The target was a DUF4926 domain-containing protein from Wilnyevirus: MSDRSRVDTVDAFAVEPQDYVRFTDGTGVHEGAVLAVEDRGDTVTLVLSDDLEGDTIAYELEALAQVDILGFVSELEEVA

The starting nanobody, numbered sequentially rather than by an antibody scheme, was: QVQLQESGGGLVQPGGSLRLSCAASGDTSNIFLVGWYRQAPGHQRELVAVKFSSGFINYTESVKGRFTISRDNARKMVYLQMNSLKPEDTAVYYCNALETDSSGNLAGGKNYWGQGTQVTVSS

Modelled complex:
């Protein structure tokens, strides 16, 4: 679990690309930079970067699921 | 499984245009998202554009209005039209596809990546 300070908590439908987020689903706690989002109405799909090699993982959340905003990609980006 | 191969990169002057192509082969029936990423020296790979199977599209802010992602499912092709190119667009561009499992679940799906194509924008 990240030790980063939370900036805000939003419904999943309000998450935007470049947000750095943390949320919990049935498989555990997830954290990362949001690369892309898809609005499906009752659910949203968040595409996150999950490692330094640039692989991506997609998560489907209920639109009203709570998502912590920990920061933004431009503030958290590191030089590789 | 899926294999991706990019083409269309090259050297171009600022303000110029290029069209990148990505040919997919193999079983593409479970691909729910295709996209383009780029990596410049000393930087992490970053998303440029993605297109979901629903038709929903995301672009990184720096390319909005200049780049267009498109997909031709019949030919198994993904394209990135790049207009008004700037030196900061210089990078290796990678095609990406995300697959669901055979039941349509995102968990257990796979990433596929091409080998990359170099785009250099320099005067």
């Amino acid at each position: 679990m990240s030790d980063r300070s939370r900036v805000d908590t939003v419904d999943a439908f309000a998450v935007e690309p470049q947000d750095y987020v943390r949320f919990t689903d049935g498989t555990g706690v997830h954290e990362g930079a949001v690369l892309a989002v898809e609005d499906r109405g009752d659910t949203v799909t968040l595409v996150l970067s999950d490692d330094l090699e640039g692989d991506t993982i997609a998560y489907e959340l209920e639109a009203l699921a709570q998502v912590d905003i920990l920061g933004f990609v431009s503030e958290l980006e590191e030089v590789a | 499984q899926v294999q991706l191969q990019e083409s269309g990169g090259g050297l171009v002057q600022p303000g110029g245009s290029l069209r990148l192509s990505c040919a997919a082969s193999g079983d593409t029936s479970n691909i729910f998202l295709v996209g383009w990423y780029r990596q410049a020296p000393g930087h992490q790979r970053e998303l440029v554009a993605v297109k979901f199977s629903s038709g929903f599209i995301n672009y990184t802010e720096s390319v909005k209005g200049r780049f267009t992602i498109s997909r031709d499912n019949a030919r198994k092709m993904v394209y990135l039209q790049m207009n008004s190119l700037k030196p900061e667009d210089t990078a290796v561009y990678y095609c990406n596809a995300l697959e669901t499992d055979s039941s349509g679940n995102l968990a257990g799906g796979k990433n596929y990546w091409g080998q990359g194509t170099q785009v250099t924008v320099s005067s």

All structures and binding effects here were computed, and would need experiments to confirm them.

In this binder, S54H with F56R was predicted to reduce binding sharply. In CDR2, S54 had hydrogen-bonded to target E38, while F56 had rested against target E38 and D39. Arginine might seem a natural partner for those acids, but the variant could not be placed reliably, and neither mutation could be blamed alone.

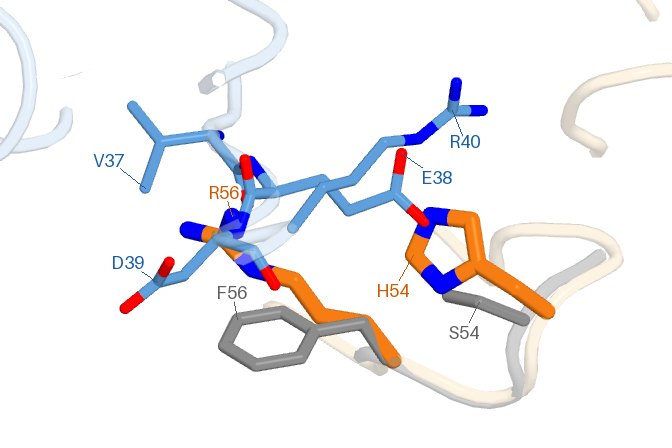
S54H and F56R, overlaid on the earlier pose near target E38 and D39, with old side chains gray, new ones orange and target residues blue. The close-ups each come from a single predicted structure, whose polar contacts are dashed; only those that persist from model to model count as bonds in the text.

Relative to the incumbent, still the starting design, N58R greatly weakened the modelled association. This CDR2 asparagine had touched target A36 and hydrogen-bonded to the V37 backbone. No dependable pose emerged with arginine, which was probably too long for a bond made at such close range.

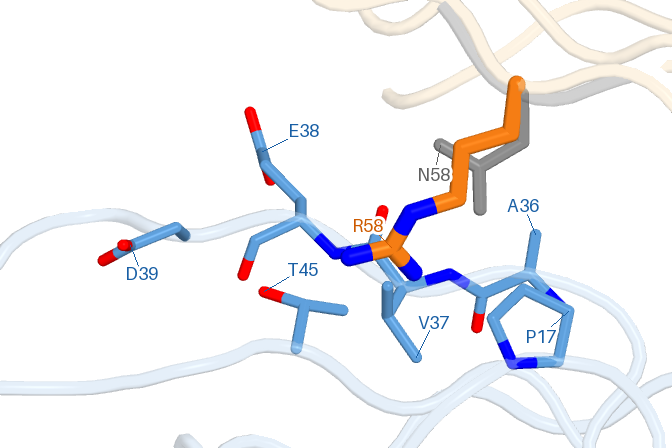
N58R on the earlier pose, beside target A36, V37 and E38.

The computed effect of N58L on binding was strongly detrimental. Leucine is close to asparagine in size, but its side chain cannot hydrogen-bond to the backbone of target V37. The complex became uncertain, suggesting that filling the space beside target A36 was not enough.

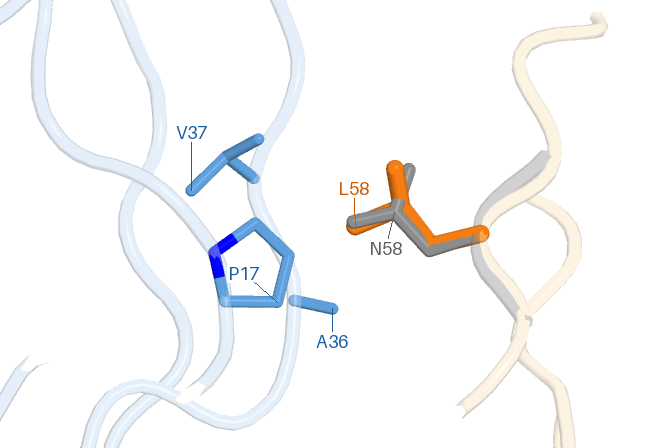
N58L on the earlier pose, with target P17, A36 and V37.

Next came V50Y with S54R, and predicted binding was much diminished. In CDR2, V50 had only grazed target A36, and S54 had bonded to target E38. Two much larger side chains may have crowded this strand, although there was no trustworthy pose to show it.

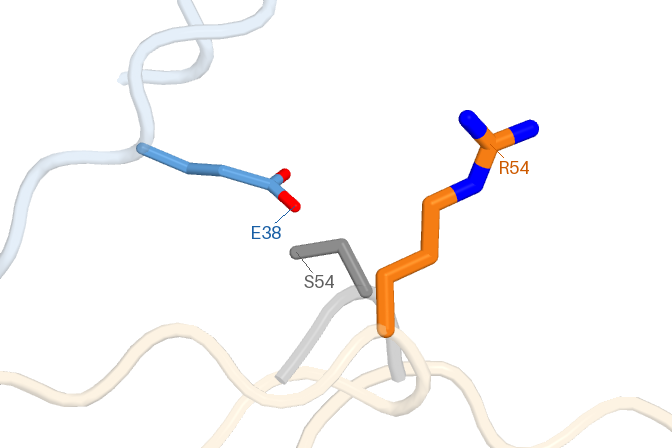
S54R superimposed on the earlier pose, next to target E38.

Next to the incumbent, the variant with N96Q and N111Y was expected to bind far worse. In CDR3, N96 had brushed target T56, while N111 had hydrogen-bonded to both its backbone and its side chain. The new contacts were unresolved, but tyrosine would plausibly struggle to reproduce that compact arrangement.

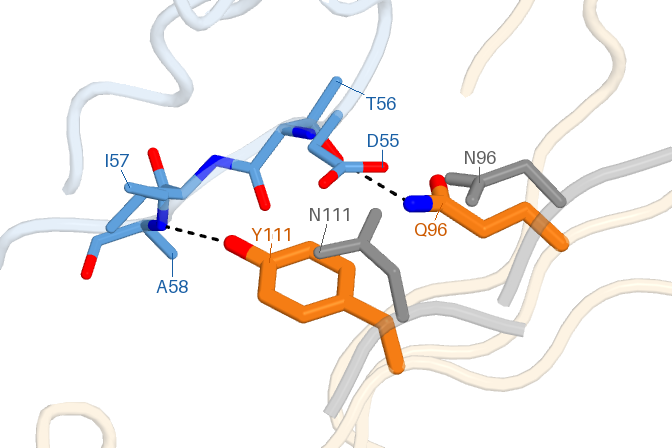
N96Q and N111Y near target D55, T56, I57 and A58.

It seemed from the predictions that S54G, N58I and L98V, placed together in the incumbent, were highly unfavorable to binding. They removed the CDR2 side chains that had bonded to target E38 and V37, and shortened a CDR3 residue lightly touching target T56 and A58. No convincing pose remained, perhaps for want of those hydrogen bonds.

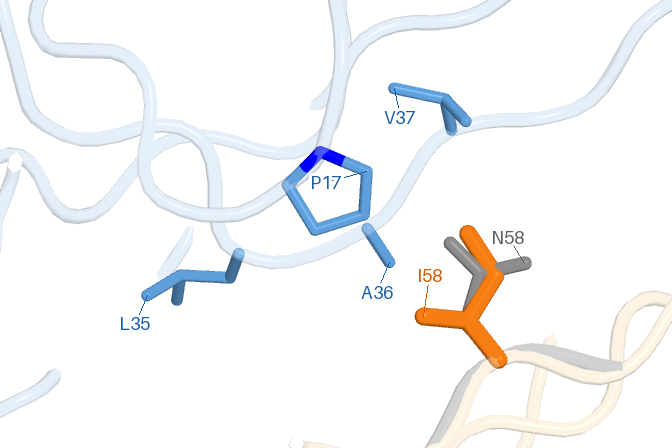
N58I laid onto the earlier pose, near target L35, A36 and V37.

In this binder, V50M with F52Y cut predicted binding severely. Binder F52 had covered target A36, V37, E38, T45 and V47, with binder V50 at the edge of that patch. Either the added hydroxyl or the longer methionine could have disturbed a snug fit, but the modelled complex was too uncertain to tell.

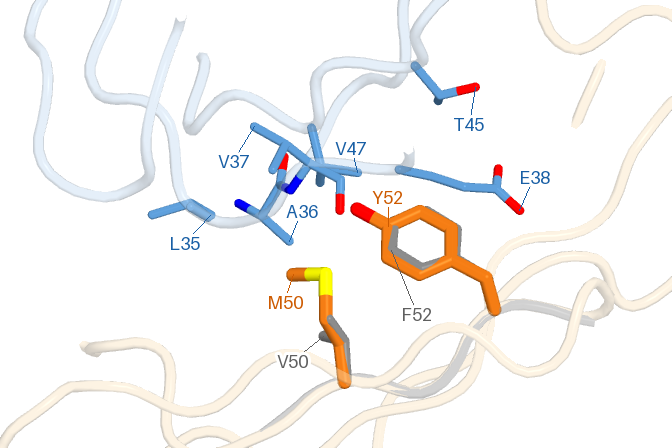
V50M and F52Y on the earlier pose, facing target A36, V37, E38, T45 and V47.

Relative to the incumbent, N58D weakened the computed association, though less than arginine or leucine had. Aspartate keeps asparagine's shape but adds a charge and lacks the amide donor. Its placement was unreliable, so I could only infer that the backbone of target V37 needed a donor of just that reach.

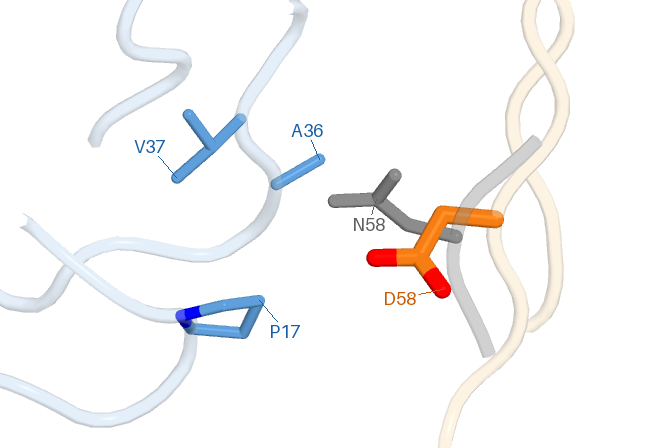
N58D alongside target P17, A36 and V37.

The effect of S54N with F56R on modelled binding was heavily detrimental. The original residues had engaged target E38 and D39, and their replacements gave no settled pose. Once more, offering positive charge to this acidic patch did not suffice.

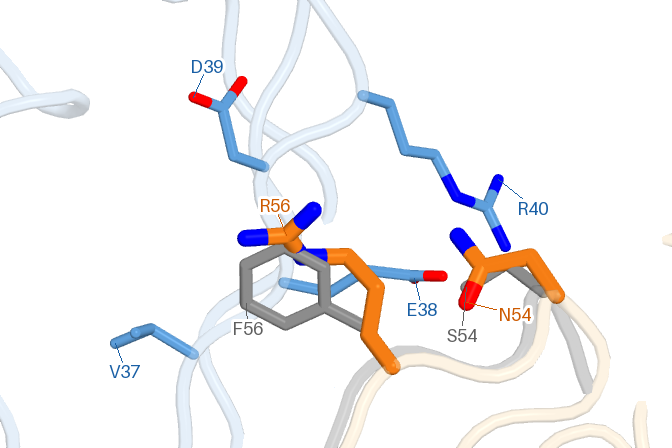
S54N and F56R overlaid on the earlier pose, by target E38 and D39.

Another variant combined F56N, L106I and N111S, and predicted binding was essentially unaffected. Binder N56 hydrogen-bonded to target E38, I106 in CDR3 kept leucine's contacts with target A58, Y59 and E60, and S111 bonded to target D55 instead of T56. Binder L33 also gained contact with target V47, while F52 lost target A36. These exchanges may have balanced out, and none of the mutations was kept.

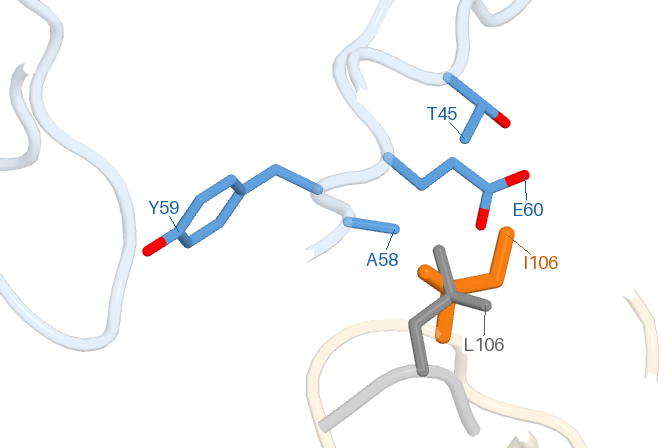
L106I against target A58, Y59 and E60.

Next to the incumbent, the variant with L98H and A107S was predicted to bind far better. Where leucine had hardly reached the target, H98 hydrogen-bonded to target T56 and packed against T56 and I57. Binder A107 had made no lasting contact, whereas S107 lay against target Y59 and paired backbone to backbone with A58. Nearby, binder L106 traded target Y59 for T45, and N111 gained a bond to target D55. CDR3 appeared better seated along the strand, and both mutations were carried forward.

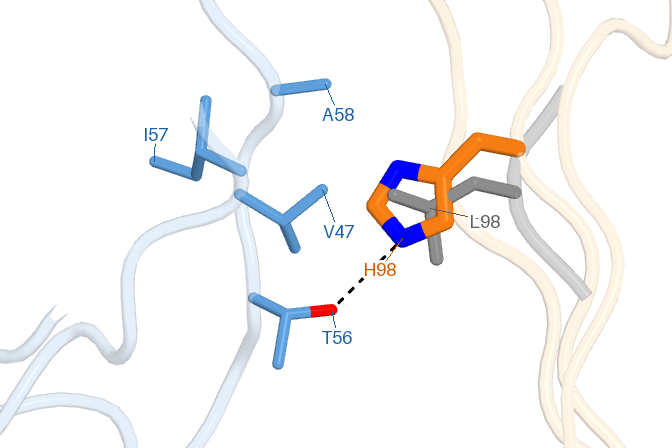
L98H beside target T56, I57 and A58.

It seemed that F32Q, F56Y and H98S, placed in the new incumbent, were very unfavorable to computed binding. F32 in CDR1 had leaned on target A58, F56 on target E38 and D39, and H98 on target T56 and I57. Losing the histidine's packing and hydrogen bond was one plausible cause, but no reliable structure was available to check it.

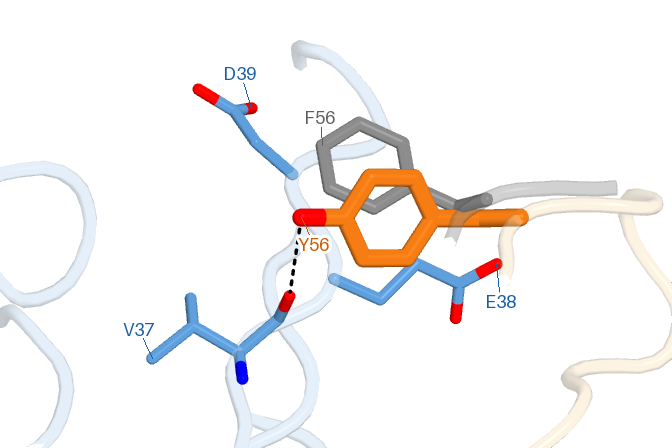
F56Y near target V37, E38 and D39.

In this binder, S107Y was expected to reduce binding. Tyrosine kept contact with target Y59 and reached T27, H30 and I57, but the backbone pairing with target A58 disappeared. The extra packing apparently did not make up for disturbing the loop's fit against the strand.

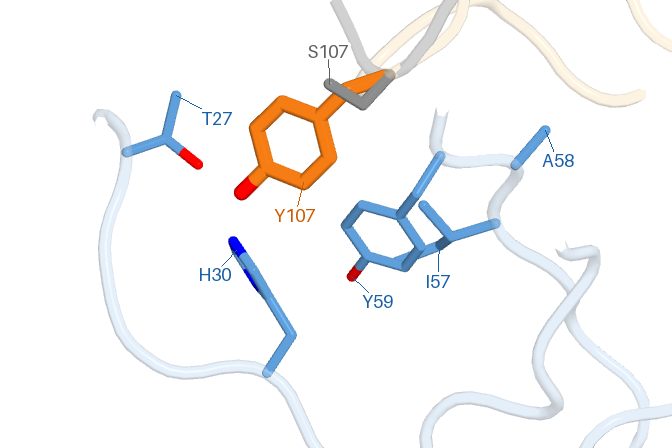
S107Y among target T27, H30, I57 and Y59.

Relative to the incumbent, F56Q strengthened the predicted association. Phenylalanine had simply lain against target E38 and D39, while glutamine kept the E38 contact and hydrogen-bonded to the D39 backbone. A neutral amide probably suited this polar surface better than an aromatic ring, and the mutation was retained.

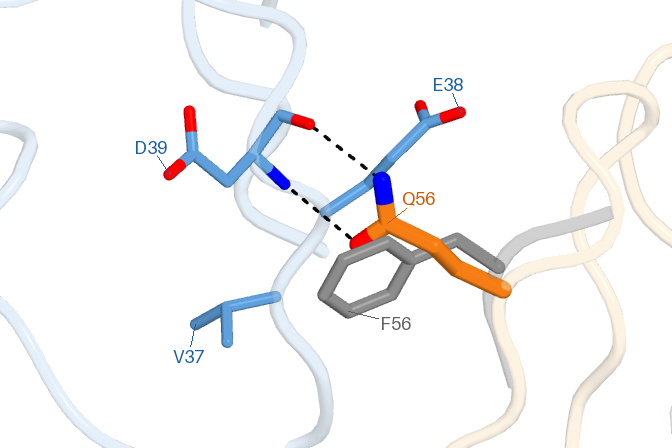
F56Q with target V37, E38 and D39.

The combined effect of L33A, L106R and N111T on modelled binding was favorable. Binder L106 had packed against target T45, A58 and E60. Arginine formed a salt bridge with target E38, hydrogen-bonded to T45, and lay against E60 and R40, despite the latter's like charge. In CDR1, A33 gave up a marginal contact with target V47, while T111 kept only the bond to the target T56 backbone.

Elsewhere, binder Y37 and V50 gained packing against target L35 and A36 respectively, N96 bonded to target T56, and S107 lost its backbone pairing with target A58. The salt bridge was an attractive explanation, but it was never isolated. All three mutations joined the incumbent.

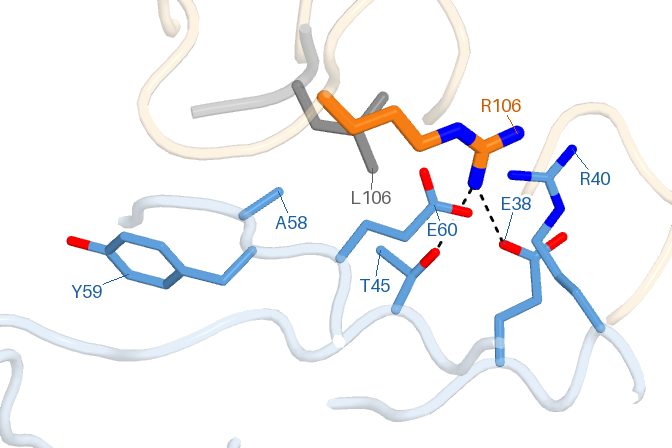
L106R amid target E38, R40, T45 and E60.

When F52L was examined, predicted binding was greatly diminished. The ring had spanned target A36, V37, E38, T45 and V47, whereas leucine reached only E38. Binder Q56 and N58 lost their bonds to the target backbone, and S107 lost target Y59. New contacts from binder S54 to target E38 and from N58 to target P17 did not compensate, suggesting that the ring had also positioned its neighbors.

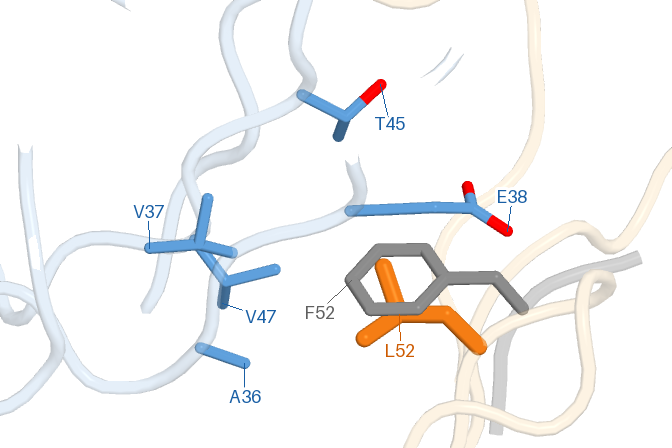
F52L opposite target A36, V37, E38, T45 and V47.

Next to the incumbent, the variant with R106I and S107Y was computed to bind worse. Isoleucine packed against target T45, A58, Y59 and E60, but surrendered arginine's salt bridge and hydrogen bond. Tyrosine stayed on target Y59 without the bond that serine had been making to the E60 backbone. Binder H98 lost target A58, while binder T60 gained a bond to target E75. The polar losses probably outweighed the gains.

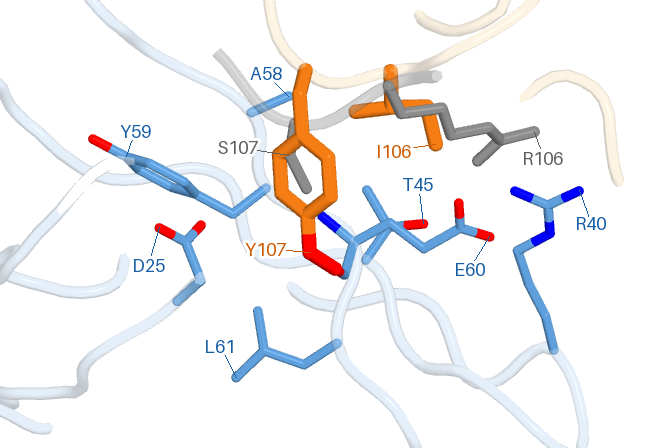
R106I and S107Y near target T45, A58, Y59 and E60.

It seemed that Q56R, H98L and T111D, placed in the incumbent, were strongly unfavorable to predicted binding. Binder R56 touched target E38 but lacked the bond to the D39 backbone, and L98 packed against target V47 and T56 without histidine's hydrogen bond. Binder D111 added a side-chain bond to target T56 but sat close to target D55, with which framework W113 lost contact. Charge repulsion may have compounded the missing bonds.

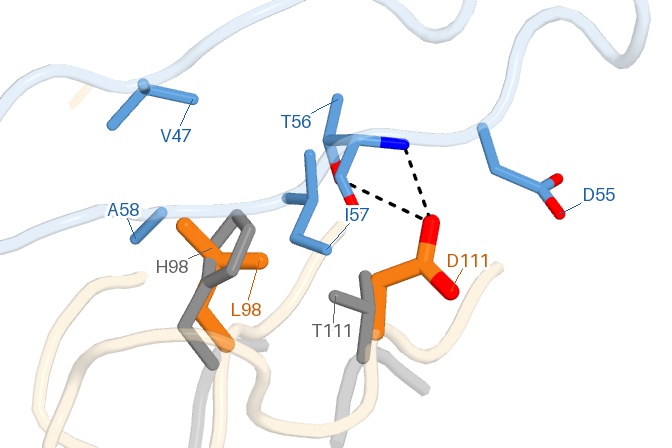
H98L and T111D by target V47, D55 and T56.

The best design overall carried L33A, F56Q, L98H, L106R, A107S and N111T, and was predicted to bind far better than the start, with a confidently modelled interface: QVQLQESGGGLVQPGGSLRLSCAASGDTSNIFAVGWYRQAPGHQRELVAVKFSSGQINYTESVKGRFTISRDNARKMVYLQMNSLKPEDTAVYYCNAHETDSSGNRSGGKTYWGQGTQVTVSS

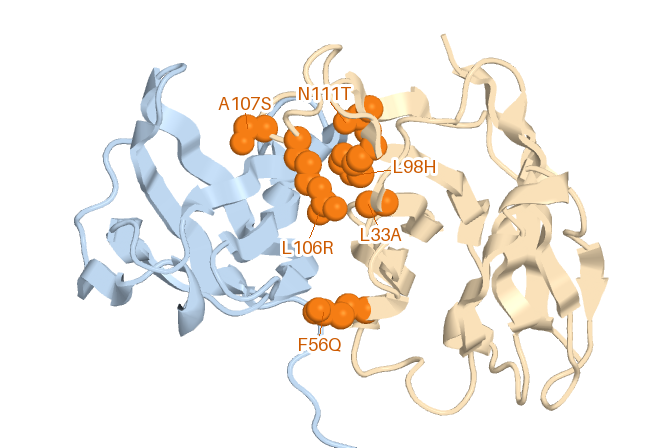
The whole final complex, with the target pale blue, the binder pale orange and the mutated side chains as orange spheres.

The predictions favored a binder that gripped the target's strands with an aromatic anchor and well-placed hydrogen bonds. In CDR2, that meant phenylalanine at 52 over the patch around target A36 and V47, asparagine at 58 for the target V37 backbone, and glutamine at 56 for the target D39 backbone, each supported by single mutations. A small hydroxyl at binder 54 served target E38, though it was only ever changed alongside other positions. Framework Y37 and L47 covered target L35, and W113 held target D55.

In CDR3, the models preferred histidine at 98 for target T56, a small serine at 107, arginine at 106 reaching target E38, and a neutral polar residue at 111, with G108 pairing with the target A58 backbone. Most of these preferences rested on combined mutations and were less certain. The predictions argued against trading the ring at binder 52 for leucine, replacing the amide at 58 or putting tyrosine at 107. More tentatively, they disfavored bulk at 50 and 54, arginine at 56, and an acid beside target D55.